Mutating a minibinder against auxin-binding protein T85

The target is auxin-binding protein T85, from flowering plants: MSLVLLYASSEASPCSIKGLPLVRNISELPQDSYGRPGLSHITVAGSVSHGMKEVEVWLQTFSPGSRTPIHRHSGEEVFVVLKGSGTLYLASSSHEMHPGKPQEYLIFSNSTFVIPVNDVHQVWNTNEHEDLQMLAIISRPPVKVFIYNDWSMPHTAAKLKFPYFWDEQCLQEPVKDEL

The starting binder is a 75-residue helical miniprotein: MTLEEYLAFVERQRAGDPRKAALFRLFARSLFEDYDRGDMARAELRNAMEHLAENFGIDTPEEMEYLREAVRSYR

This is the structural model for those sequences.
Amino acid sequence: MSLVLLYASSEASPCSIKGLPLVRNISELPQDSYGRPGLSHITVAGSVSHGMKEVEVWLQTFSPGSRTPIHRHSGEEVFVVLKGSGTLYLASSSHEMHPGKPQEYLIFSNSTFVIPVNDVHQVWNTNEHEDLQMLAIISRPPVKVFIYNDWSMPHTAAKLKFPYFWDEQCLQEPVKDEL
Amino acid sequence: MTLEEYLAFVERQRAGDPRKAALFRLFARSLFEDYDRGDMARAELRNAMEHLAENFGIDTPEEMEYLREAVRSYR
Repeated sequence: MSLVLLYASSEASPCSIKGLPLVRNISELPQDSYGRPGLSHITVAGSVSHGMKEVEVWLQTFSPGSRTPIHRHSGEEVFVVLKGSGTLYLASSSHEMHPGKPQEYLIFSNSTFVIPVNDVHQVWNTNEHEDLQMLAIISRPPVKVFIYNDWSMPHTAAKLKFPYFWDEQCLQEPVKDEL
Repeated sequence: MTLEEYLAFVERQRAGDPRKAALFRLFARSLFEDYDRGDMARAELRNAMEHLAENFGIDTPEEMEYLREAVRSYR
């Protein structure tokens, strides 16, 4: 009974990628930049795409000089750096009016780091010569991202960009056959 | 209007696009769960819900009024 309900629940996602086998080769999964130059994002396991209820897993690749927005989300996040190097910028969002000046951390191949709930952060491939590739594990799907223009923007002014990239497709009316 | 009544209203008003309505419900509940955990203040929840509604195009004046009532009346 409960196993069948779990499958039915995961298949009920309005934007699930149909027909994917349980065991998948990451190289064959959909890639998308979501309008961000230099970003490649693969949803390895997603709440909208695959019905994940507790975590999502992403593979993200940043070309030299590319970066995430300055942002926060309620999910704890773990990064594993698979290739390359770059810089993590991290500020606490707890009880302060705005993020403030972030601390900077060098990140490198085989390093790991954690983003606490709602801490404001940015990942930047500050390496001029090679891609930065990371596996991200993030809790509390679906991921809700609040985006800042800069580190001095008040938390109350940060805007929910929703869904974080792939969900814009799910917000559109289905494309009709034009033949 | 309670959260559940608001979400049911949205589903009725947007019955022509049930996939969008279901996805909206999913994200809305996720935001209220963040509030329940103490990770979001009520003013932040209202702002986030308004942004969500705008992103989904579920933002007629009547829909926004009910959204605000749902946030205001929530525990």

The target's site combines strand residues F146, K159, L160 and K161 with neighbouring loops and short helices. It offers nonpolar surfaces, including P142, F162 and L171, beside the positive charges of R72, R140 and K144. The binder meets it with helix 2, helix 3 and the loop between them.

All structures and binding effects here are computed, not measured. Each mutant is built on and compared with the baseline, the best design so far.

Against the target, D34W/N55V makes for a worse predicted binder. On helix 2, tryptophan keeps the hydrogen bond to target S74 and reaches F146 and L160, but gives up the salt bridge to K144. On helix 3, valine cannot make asparagine's hydrogen bond to the target's L160 backbone. The added packing apparently does not repay the lost polar contacts.

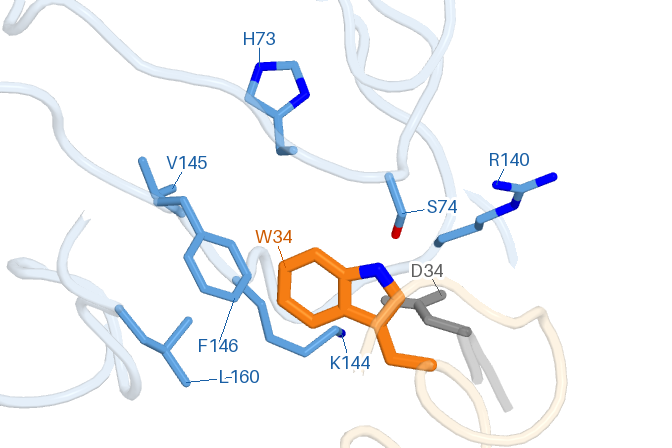
D34W near target S74, K144 and F146, with the old side chain gray, the new one orange and target residues blue. Dashes in these pictures mark polar contacts in a single prediction; the text follows the consensus of the predictions, so the two can differ.

Within the binder, L23F/L26K leaves predicted affinity about the same. On helix 2, F23 settles against target V48 and L171, while K26 leaves target P142 to hydrogen-bond with the S47 backbone. Gains and losses may cancel, and the baseline stays.

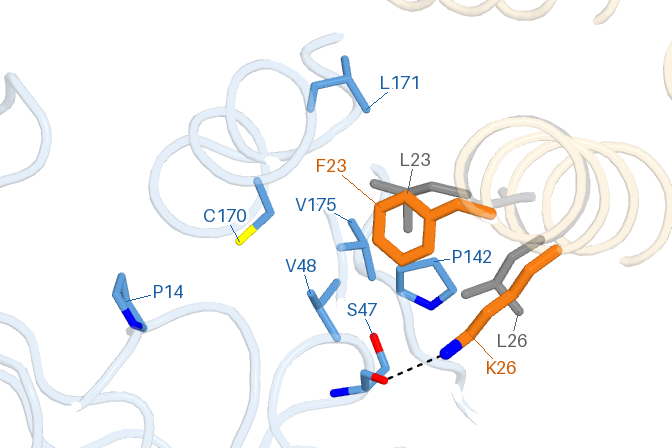
L23F and L26K with target S47, V48, P142 and L171.

With R19L/F56W, the binder is predicted to perform like the baseline. L19, on helix 2, only grazes target L171 and Q172, and position 56 on helix 3 shifts from target L171 to F162. Binder F27 meanwhile loses target V48 and F162 and picks up F165. This looks like a reshuffling of contacts, and neither mutation is kept.

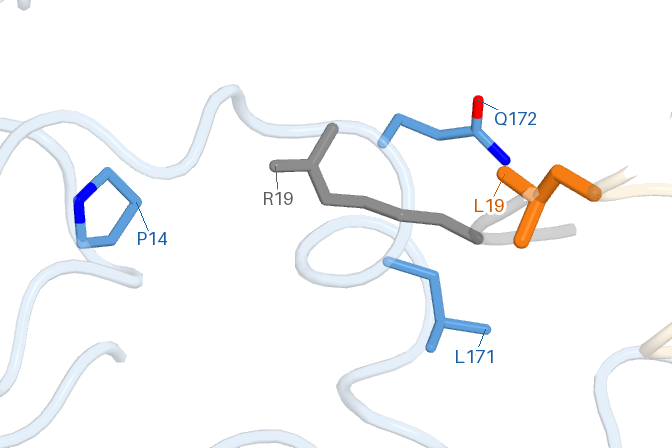
R19L with target P14, L171 and Q172.

In the modelled complex, K20R/A48M is an affinity-reducing change. Neither side chain at position 20 holds a steady target contact, and M48 on helix 3 rests on target F146 as alanine does. Methionine may be too bulky there, but the contacts do not explain the decline.

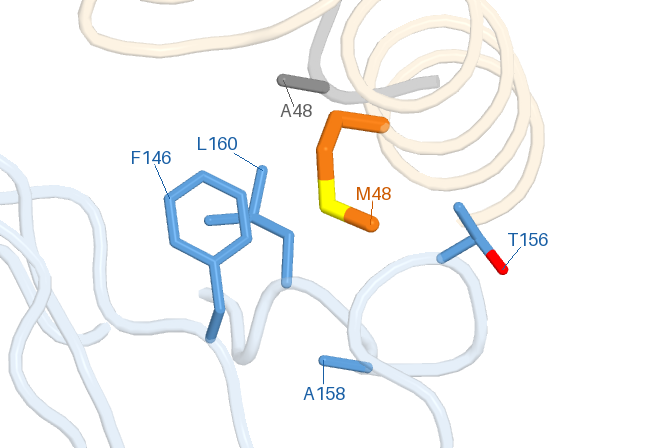
A48M with target F146, T156, A158 and L160.

F27S/E44N is a large predicted regression from the baseline. F27 on helix 2 spans target V48, P142, F162 and P163, whereas serine retains only F162. On helix 3, N44 forfeits the salt bridge to target R72, and binder S30 and F56 also lose packing. Uncovering the nonpolar patch is a plausible cause, though the mutations are not tested separately.

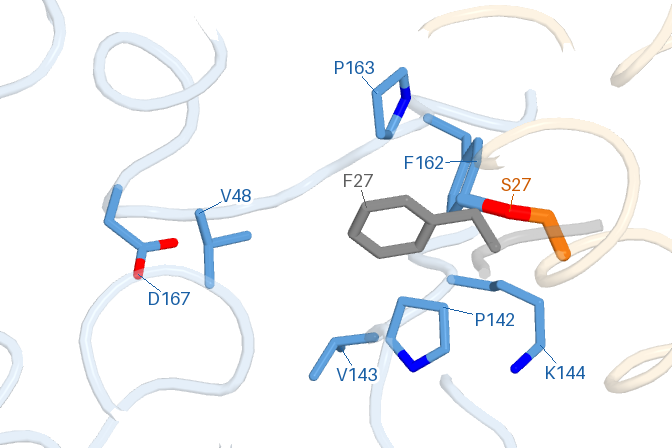
F27S with target V48, P142, F162 and P163.

L26W/F27V makes for a better predicted binder and becomes the baseline. W26 keeps target P142 and extends to S47. V27 gives up target V48 and P163 but still covers P142 and F162, and adds K144. Position 27 therefore seems not to need a ring: a smaller hydrophobic group serves, at least beside tryptophan.

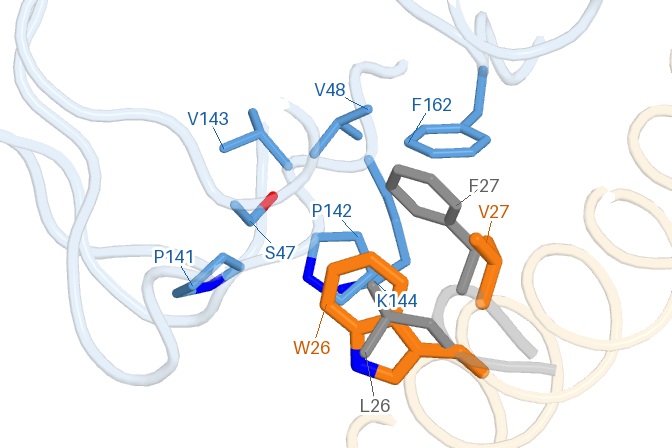
L26W and F27V with target S47, P142, K144 and F162.

The D17Q/N55Q change increases predicted affinity, and both mutations are carried forward. N55 by now bonds to the backbone of target F162. Glutamine, one methylene longer, bonds to the backbones of both L160 and F162 and lies against K161. Q17, in a loop, merely brushes target E173, but binder P18 now packs there, and R19 and K20 gain backbone hydrogen bonds to it. Either region could supply the gain.

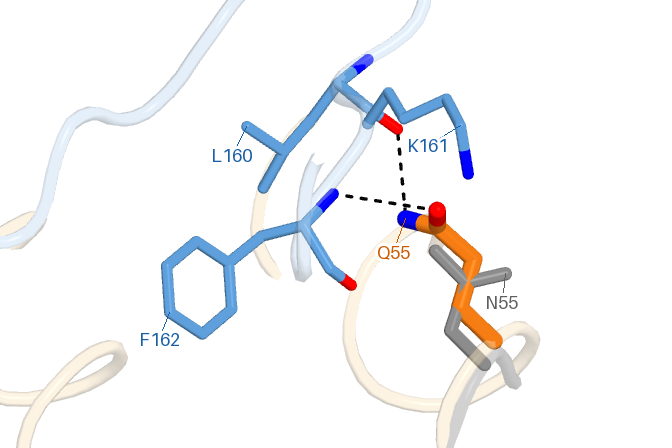
N55Q with target L160, K161 and F162.

With Q17Y/Q55R, the binder is expected to underperform the baseline. Y17 stays marginal at target E173. R55 keeps the bond to the target's F162 backbone but loses the one to L160, and it packs against F162 while binder L52 and F56 lose that contact. Arginine may both fit the backbone less well and displace its neighbours.

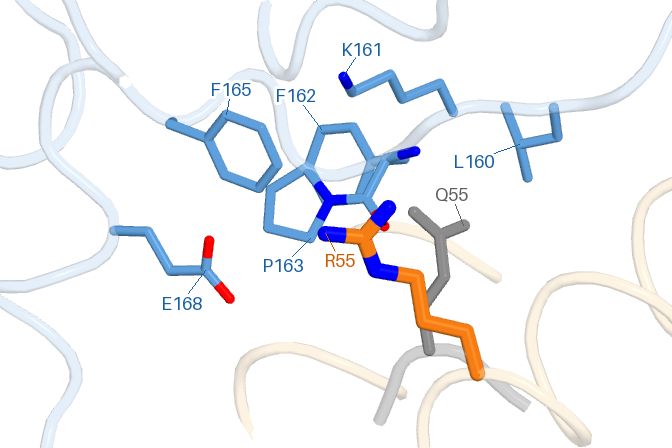
Q55R with target L160, K161, F162 and P163.

In the computed complex, D39L/H51D is affinity-enhancing and sets the next baseline. In the connecting loop, L39 trades a salt bridge with target R140 for packing on V117, keeping its backbone bond to N118. On helix 3, D51 preserves histidine's bond to the target's L160 backbone and adds packing on L160 and a salt bridge to K159. Both suit their surroundings, so neither can take sole credit.

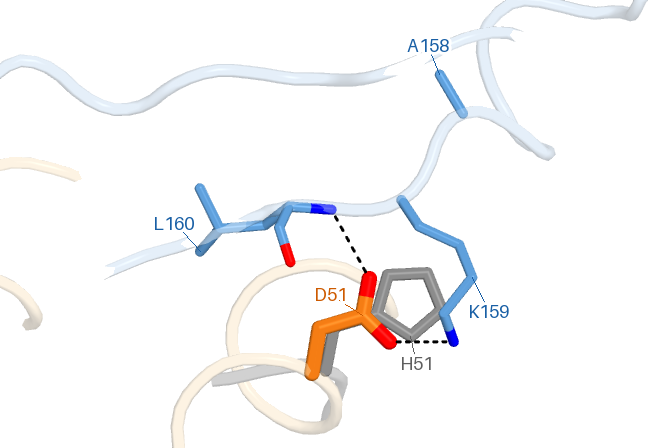
H51D with target A158, K159 and L160.

F9W/Q17E brings essentially no predicted change from the baseline and is not kept. Position 9 on helix 1 makes no lasting target contact with either ring. E17 loosens its contact with target E173, perhaps because like charges repel, at no evident cost.

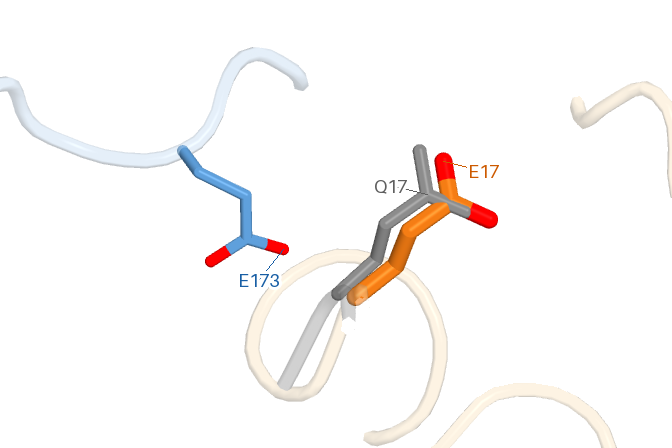
Q17E with target E173.

Against the target, Q17N/L31D makes for a far worse predicted binder. N17 still meets target E173, although binder R19 and K20 lose their backbone bonds to it. L31 on helix 2 lies against target K144 and L160; aspartate gains a salt bridge to K144 but loses L160. Stripping water from a carboxylate in this packed spot may cost more than the bridge returns.

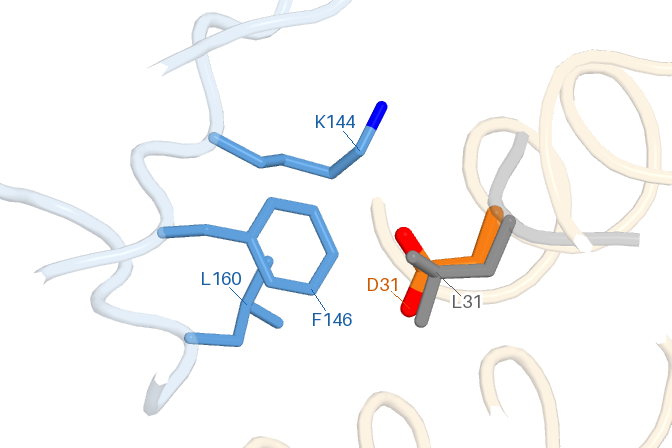
L31D with target K144, F146 and L160.

Within the binder, D34A/N47M decreases predicted affinity. Alanine loses both the hydrogen bond to target S74 and the salt bridge to K144. On helix 3, M47 replaces a bond to the target's T156 backbone with simple packing. As with D34W, removing the acid accompanies a decline, which suggests that it matters, though neither mutant isolates it.

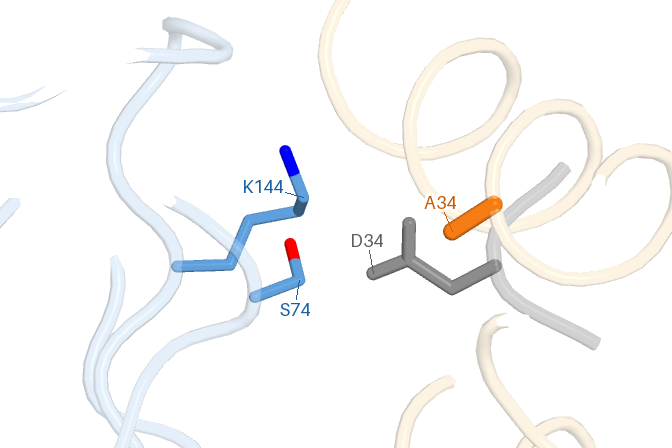
D34A with target S74 and K144.

With S30Q/M40R, the modelled binder falls behind the baseline. Q30 on helix 2 stays against target P142 and K144 but lacks serine's hydrogen bond to K144. In the loop, M40 only skims target F146, while arginine brings a positive charge close to target R72. The missing bond, repulsion or both could be responsible.

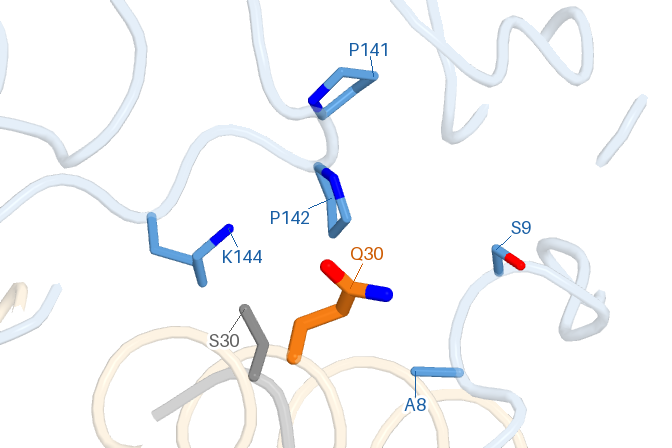
S30Q with target P141, P142 and K144.

Q55E/F56W is predicted to be an affinity-reducing change. E55 keeps the bond to the target's F162 backbone but loses L160 and K161, plausibly because glutamate has glutamine's length without its hydrogen-bond donor. F56 sits on target F162 and L171, whereas W56 finds no stable contact. F56W appeared earlier in a neutral mutant, which points tentatively to position 55, although the ring then still reached the target.

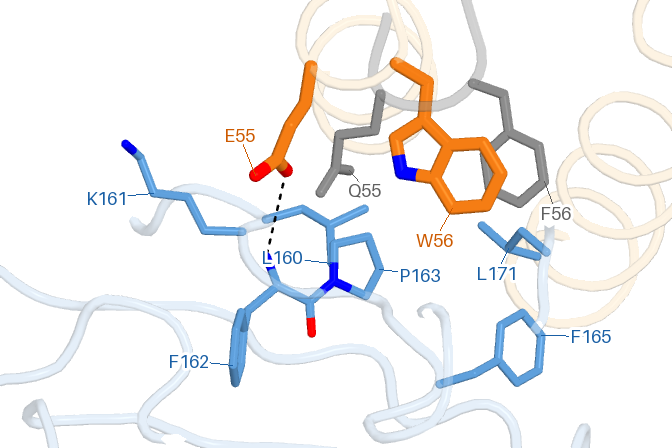
Q55E and F56W with target L160, K161, F162 and L171.

W26F/E44L amounts to no real predicted change, so the baseline stands. F26 holds target P142 while exchanging S47 and P141 for E11, A12 and S13. E44, no longer bridged to target R72 in this baseline, rests on T156; leucine does too and adds F146. Both positions seem to allow some latitude.

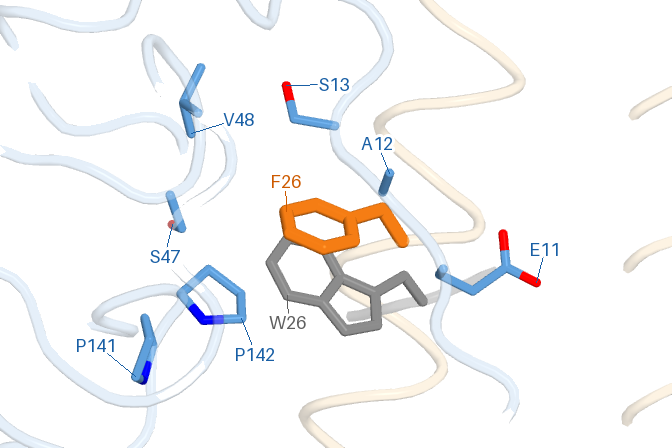
W26F with target E11, A12, S13, S47 and P142.

S30V/L52Y makes for a much worse binder in the prediction. V30 loses the hydrogen bond to target K144 and the packing on P142. On helix 3, Y52 keeps target F162 but loses L160. Binder L23 and V27 also slip off target F162 and K144, respectively, suggesting that the extra bulk disturbs how the helices sit.

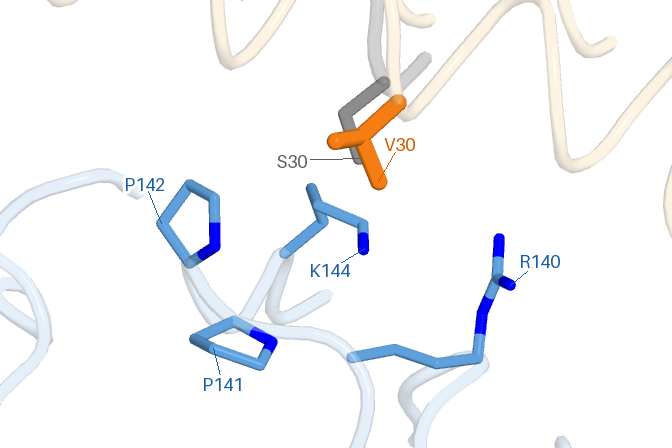
S30V with target R140, P141, P142 and K144.

The best design carries D17Q/L26W/F27V/D39L/H51D/N55Q. It is predicted to bind far better than the start, and its interface is modelled with confidence.

Its sequence is: MTLEEYLAFVERQRAGQPRKAALFRWVARSLFEDYDRGLMARAELRNAMEDLAEQFGIDTPEEMEYLREAVRSYR

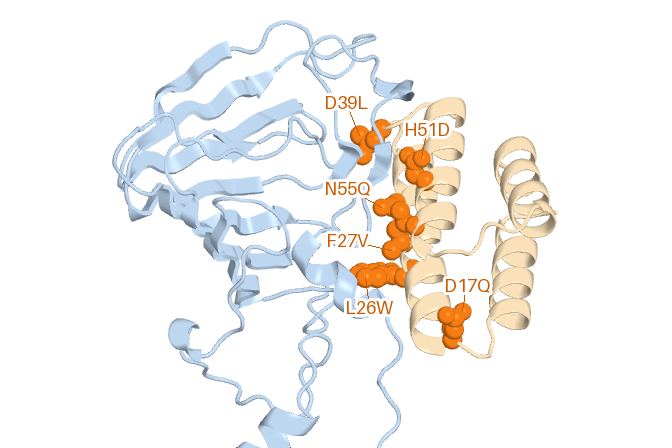
The whole final complex, with the target pale blue, the binder pale orange and side chains that differ from the start as orange spheres.

The predictions favor a binder that covers the target's nonpolar surface and surrounds it with well-placed polar partners, though paired mutations make each assignment an inference. On helix 2, that means an aromatic at 26 and a hydrophobic residue at 27 over target P142, with leucine at 31 against target L160. A small hydroxyl at 30 and an acid at 34 suit target K144. In the loop, leucine at 39 fits target V117.

On helix 3, the predictions favor a small residue at 48 against target F146, an acid at 51 beside target K159, and L52 and F56 around target F162. Amides at 47 and 55 engage the target's backbone, with glutamine the best of the residues tried at 55. Positions 9 and 44 look more forgiving. The changes to avoid appear to be a small polar residue at 27, a charge at 31, extra bulk at 30, 48 or 52, loss of the acid at 34, and a positive charge facing target R72.